A protein surface that mixes oily and charged side chains sets a partner two tasks: to cover the hydrocarbon closely, and to supply polar groups wherever it displaces water from polar ones. This site on the penicillinase repressor from Halobacteria is such a surface, mostly helical, with tryptophans and leucines among acidic and basic residues. The partner is a 78-residue minibinder. None of these binders has been made or assayed, and all structures and binding effects are computed.

Target sequence: MTMRDQIWNAALEQLVAKGKFKAAEVMDELDLSERQRQTVRRTLRQLEEQGWLSRESKQSGIWRLGKKGRMLLNVSEDTIDESRE

Starting binder: MEEEERRRRREEAMTLLIDALREVEHMGREMGASSSMIKMFFAVVARMAGRRYGNLIPRNRIDAILEFFGEEVEEEEE

Predicted structure:
Amino acid sequence: MTMRDQIWNAALEQLVAKGKFKAAEVMDELDLSERQRQTVRRTLRQLEEQGWLSRESKQSGIWRLGKKGRMLLNVSEDTIDESRE
Amino acid sequence: MEEEERRRRREEAMTLLIDALREVEHMGREMGASSSMIKMFFAVVARMAGRRYGNLIPRNRIDAILEFFGEEVEEEEE
């Protein structure tokens, strides 16, 4: 499992649990040092560019699930809750 | 009556979980997600099913389904 995969997994876990995260929370969960901060930030920006993550504001540093991730989870939830009809 | 209904609802819930995982795999690939990302979404879907159907589907059955889909995704990507 690459560091990029570890970062994404930790981020997704936070998004599922709380709906948002900051890069520091991912670094804490993975026990990463300050020297790895740029790798984390670069990975999060790449995921944002691809549509998997989004930010409300660059100043807040708060990351949320991007459009692609929301589409996947909405379809999954609709399928699992199909008996609601 | 109650036991038969519970068994039928368990089977239905397992079918819904499997269908949701197939949808995640299909849509994830269409969106360009890697196999690793798809597997992580599998874990999220399994948690949803556990929260919704945890009184019907034993956790070990959910885990077995997750393992099967994870292996299938890895085999396809190579």

At the start, the binder's first helix lies along the target's stretch from K68 to E82. Its second helix reaches much of the same stretch, as well as the target's W8, L12 and W52. Every change is made to the binder, and each design is built from and compared with the incumbent, the best design so far.

The first mutant is A20->L + A33->G, and its predicted classification is strongly affinity-reducing. Binder A20 fits against the target's S76, T79 and I80, while A33, in a loop, rests on the target's W52. The new design has no reliable docked structure. Leucine may be too large for the first space, or glycine may loosen the loop while giving up a methyl contact. The starting binder remains the incumbent.

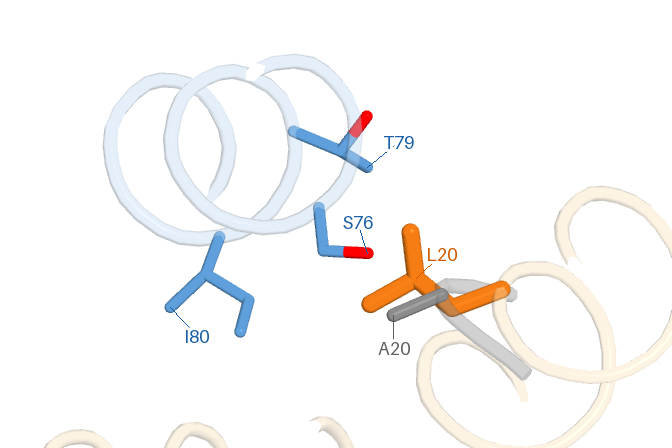
A20->L beside the target's S76, T79 and I80, with the old side chain gray, the new one orange and target residues blue. Each close-up shows one of several predicted models, with close polar atoms joined by dashes; the description keeps to bonds found in a majority of the models.

If we introduce D19->Y, the model shows tighter binding. Both side chains only graze the target's T79 from the first helix, so direct contacts do not explain the gain. One possibility is that removing a negative charge helps near an acidic part of the target. This design becomes the incumbent.

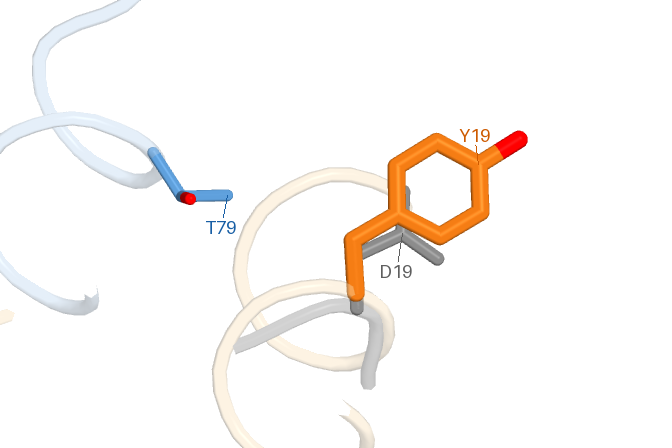
D19->Y with the target's T79.

The takeaway for F41->L + F42->M + R52->E is that predicted binding deteriorates severely. All of these lie in the second helix. Binder F41 sits amid the target's W8, L12, W52, G69, L72 and L73, whereas F42 has no lasting target contact. Binder R52 touches the target's I80, forms a salt bridge with D81 and hydrogen-bonds to S83. The variant cannot be placed with confidence and is dropped. Losing the central aromatic ring is a plausible cause, though the changes are not separated.

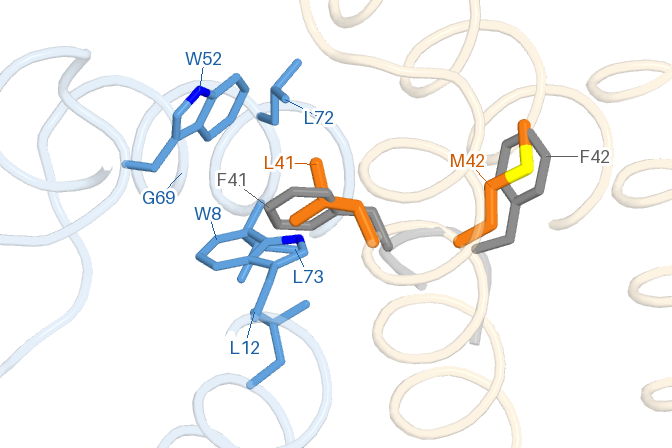
F41->L and F42->M with the target's W8, L12, W52, G69, L72 and L73.

The mutant E23->Q is classed by prediction as affinity-neutral. Like glutamate, glutamine lies against the target's V75 and hydrogen-bonds to T79, and elsewhere binder M48 picks up the target's L73. An amide can evidently do the carboxylate's job here, which suggests that the charge is dispensable. The incumbent stays.

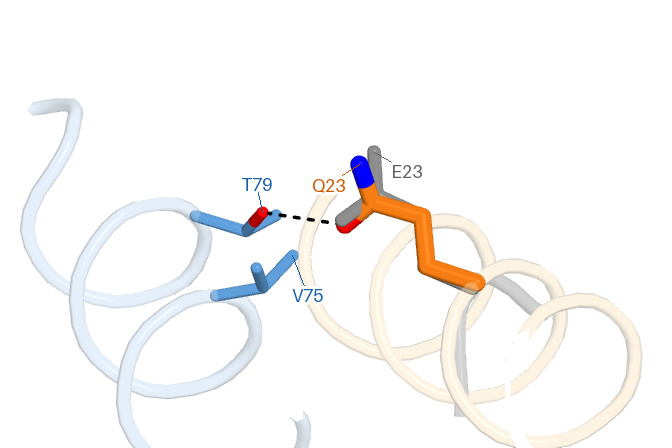
E23->Q with the target's V75 and T79.

With F41->H + Y53->L, what we see is far looser predicted binding. Histidine puts a smaller, polar ring into the hydrophobic cluster around the target's W8, L72 and L73. Leucine lacks the hydroxyl with which binder Y53 hydrogen-bonds to the backbone of the target's I80. Either could be costly, and no dependable complex emerges to distinguish them. Neither change is kept.

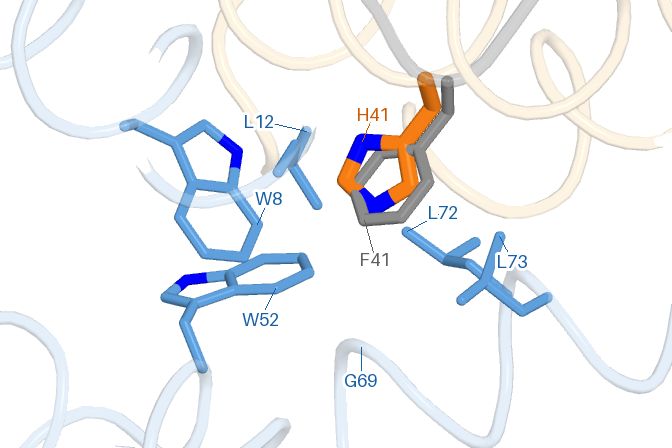
F41->H with the target's W8, L12, W52, G69, L72 and L73.

For V45->Y, the takeaway is that modelled binding deteriorates. Valine, in the second helix, touches the target's S76. Tyrosine keeps that contact and adds hydrogen bonds to the backbone of L72 and S76, but binder M27, V44 and M48 lose touch with the target's L72, L73 and E77, respectively. The large ring seems to gain its hydrogen bonds at the expense of the surrounding fit, and valine stays.

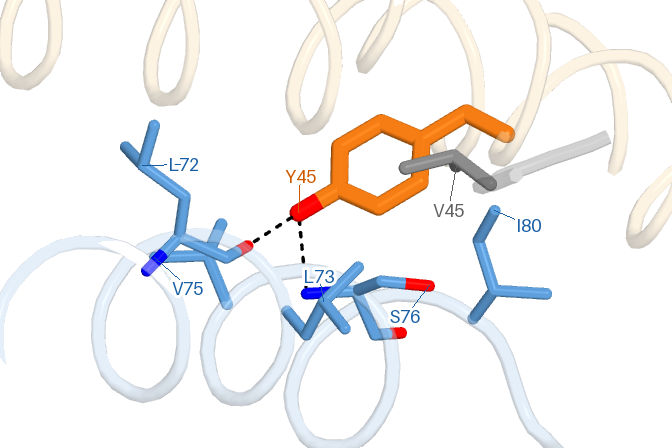
V45->Y with the target's L72, L73, V75, S76 and I80.

The mutant Y19->F has a predicted classification of affinity-neutral. Phenylalanine brushes the target's T79 as lightly as tyrosine does. The hydroxyl therefore seems to contribute little, consistent with the earlier gain having come from the removal of aspartate. The incumbent keeps Y19.

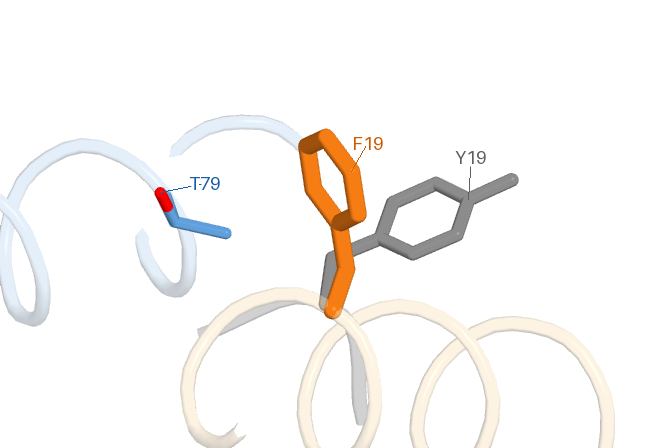
Y19->F with the target's T79.

Introducing E23->Q + M40->S + R52->E gives tighter computed binding. Binder Q23 stays against the target's V75, although the hydrogen bond to T79 is absent from this model. In the second helix, M40 spreads over the target's D5, W8 and N9, whereas serine hydrogen-bonds to W8. Binder E52 still touches the target's I80, but gives up arginine's bonds to D81 and S83 and brings a like charge close to D81.

That last exchange looks unfavorable, and the contacts do not fully explain the result. Since E23->Q is neutral alone, the serine is an attractive explanation, but it is never tested separately. All three changes pass into the new incumbent.

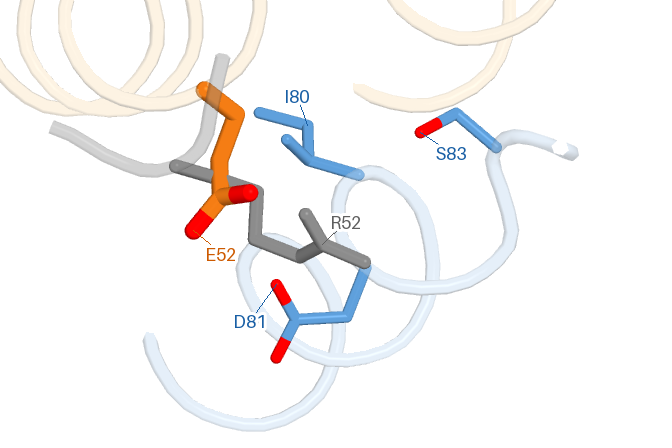
R52->E with the target's I80, D81 and S83.

The takeaway for E12->R + M31->E is that binding is predicted to improve. In the first helix, E12 hardly reaches the target's E82 and S83, while arginine hydrogen-bonds to the backbone of E82. At binder position 31, glutamate keeps methionine's contacts with the target's W52, K68 and M71 and its backbone hydrogen bond to K68. It gives up L72 but adds a salt bridge to K68. Each new charge complements its surroundings, so either may contribute, and both are carried forward.

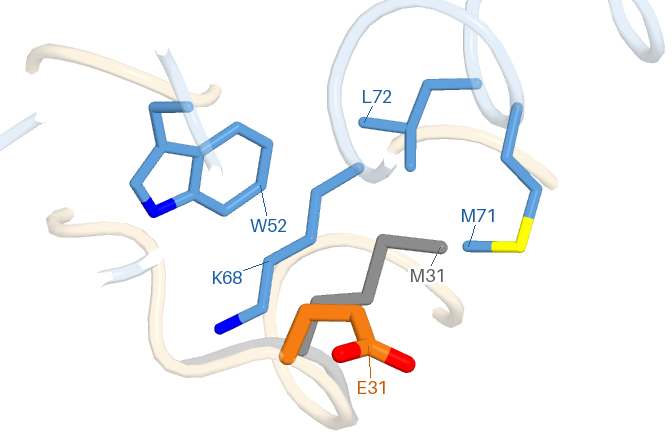
M31->E with the target's W52, K68, M71 and L72.

The mutant M27->I is affinity-neutral in the prediction. Isoleucine covers the target's L72 and V75 just as methionine does. Nearby, binder Q23 and V24 gain contact with the target's V75 and L72, while A20 loses S76. This first-helix position appears to accept either hydrophobic shape, and the incumbent retains methionine.

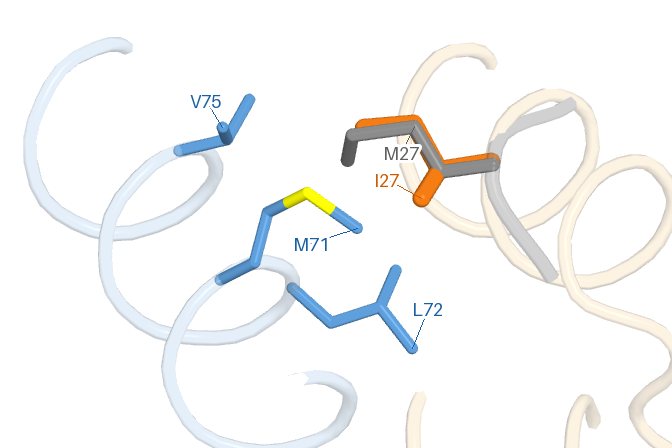
M27->I with the target's M71, L72 and V75.

If we introduce Q23->M, we see much looser modelled binding. In the incumbent, Q23 again hydrogen-bonds to the target's T79, and with methionine the binder has no well-defined position. Glutamate and glutamine can both accept a hydrogen bond from a hydroxyl, which methionine does poorly. A polar tip thus seems important, even though the bond is not present in every model. Glutamine stays.

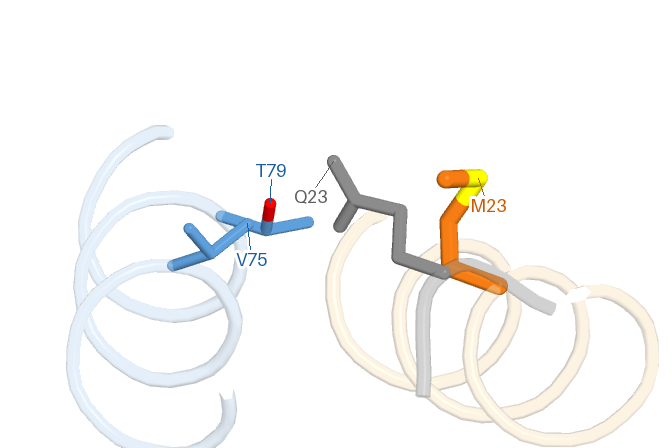
Q23->M with the target's V75 and T79, the variant laid onto the earlier design's pose.

For G28->V, the takeaway is a steep fall in predicted binding. Glycine, in the first helix, only skims the target's L72, and the valine variant yields no trustworthy complex. A branched side chain may crowd the target or disturb the binder's own fold, since slight contact does not imply spare room. The change is discarded.

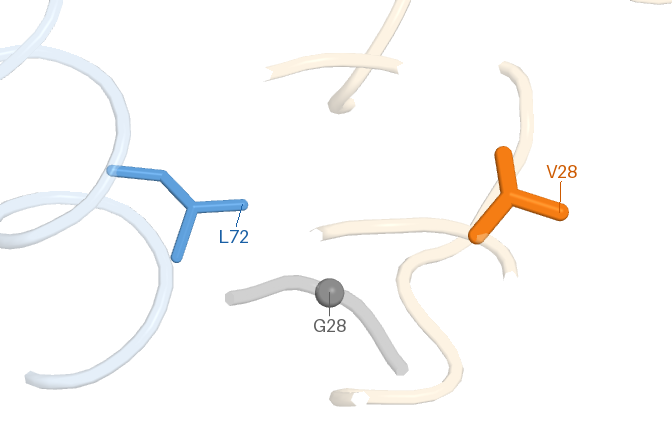
G28->V with the target's L72, the variant laid onto the earlier design's pose.

The mutant E31->N is classified as affinity-reducing in the model. Asparagine keeps contact with the target's W52 and K68, including the backbone hydrogen bond, but loses M71 and the salt bridge to K68. Binder M27 takes up M71, apparently without making good the loss. Being both shorter and uncharged, asparagine leaves open whether reach or charge matters more. E31 is retained.

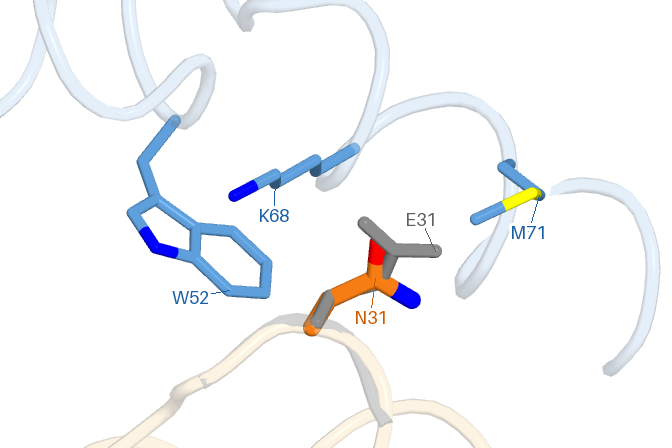
E31->N with the target's W52, K68 and M71.

With S40->Q + E52->T + Y53->W, the prediction is for much looser binding. Glutamine is longer than the serine that hydrogen-bonds to the target's W8, and threonine shortens the side chain beside I80. Tryptophan replaces the phenol that bonds to the I80 backbone with a larger ring system. The resulting pose is too uncertain to assign the loss to any one change, and the incumbent stands.

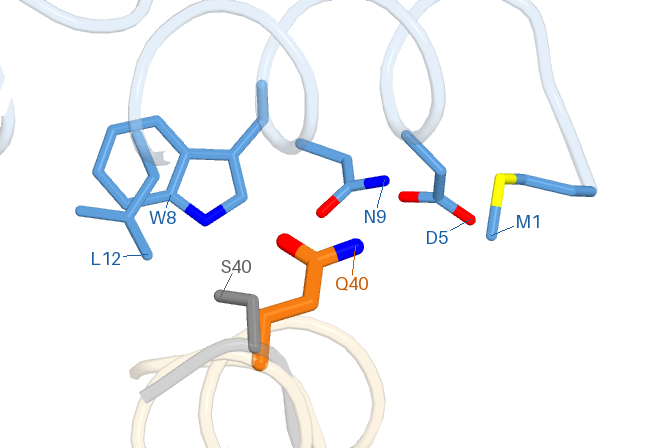
S40->Q with the target's M1, D5, W8, N9 and L12.

The takeaway for Y19->K is that computed binding improves. Tyrosine by now rests against the target's T79, and lysine preserves that contact while forming a salt bridge with E82. Charge offers a consistent reading of this position: aspartate fares worst, the neutral aromatics are alike, and a cation does best near the target's carboxylate. K19 enters the incumbent.

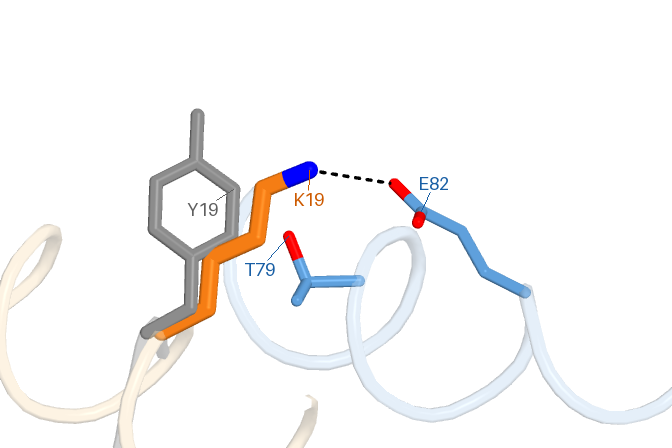
Y19->K with the target's T79 and E82.

The mutant Y53->F has a predicted classification of strongly affinity-reducing. The ring still lies against the target's I80 and S83, and binder M48 even gains contact with I80, but the hydrogen bond to the I80 backbone is gone. Because only a hydroxyl is removed, that bond is the likely source of the difference. The same substitution is harmless at position 19, where the hydroxyl has no target partner. Y53 stays.

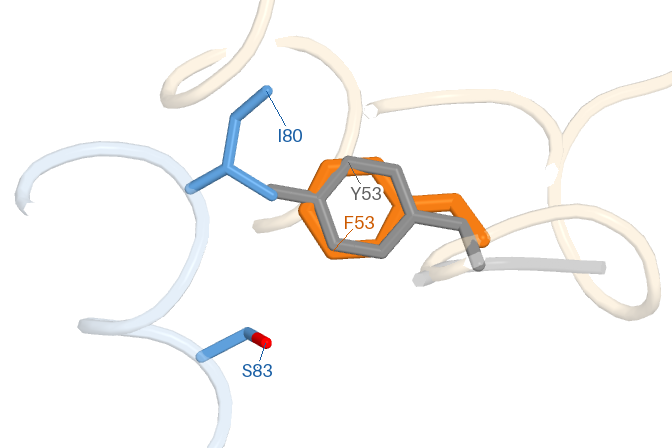
Y53->F with the target's I80 and S83.

The best design overall is thus the one that introduces K19. It carries E12->R + D19->K + E23->Q + M31->E + M40->S + R52->E relative to the start and is predicted to bind far better, with a confidently modelled interface. In this complex, binder E52 also forms a salt bridge with the target's R84, which may offset its closeness to D81.

Final binder: MEEEERRRRRERAMTLLIKALRQVEHMGREEGASSSMIKSFFAVVARMAGREYGNLIPRNRIDAILEFFGEEVEEEEE

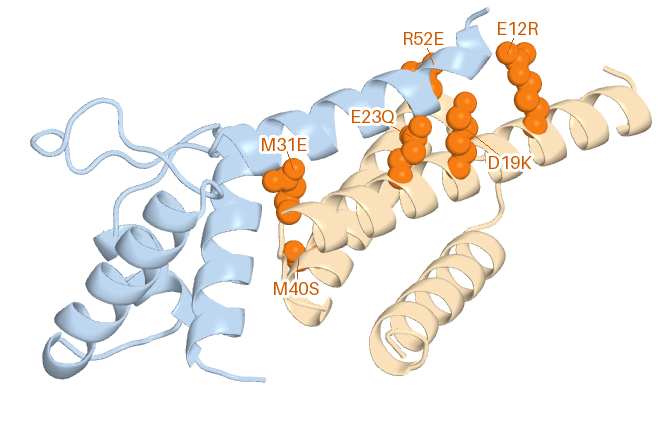
The whole final complex, with the target pale blue, the binder pale orange and side chains that differ from the start as orange spheres.

The predictions favor a hydrophobic center bordered by well-matched polar groups. Binder M37, F41, V44 and M48 together cover the target's W8, L12, W52, L72 and L73, with methionine or isoleucine at 27 over L72 and V75. F41 is best left in place, although it is only ever replaced alongside other changes. Around this center, the models favor tyrosine at binder position 53 for the target's I80 backbone, glutamine or glutamate at 23 for T79, lysine at 19 for E82, and glutamate at 31 for K68. Binder R12, S40 and E52 belong to improved combinations, with their individual worth unresolved.

The predictions discourage added bulk at binder positions 28 and 45, and perhaps at 20. They also count against aspartate at 19, methionine at 23, a short neutral amide at 31 and, most clearly, the loss of the hydroxyl at 53.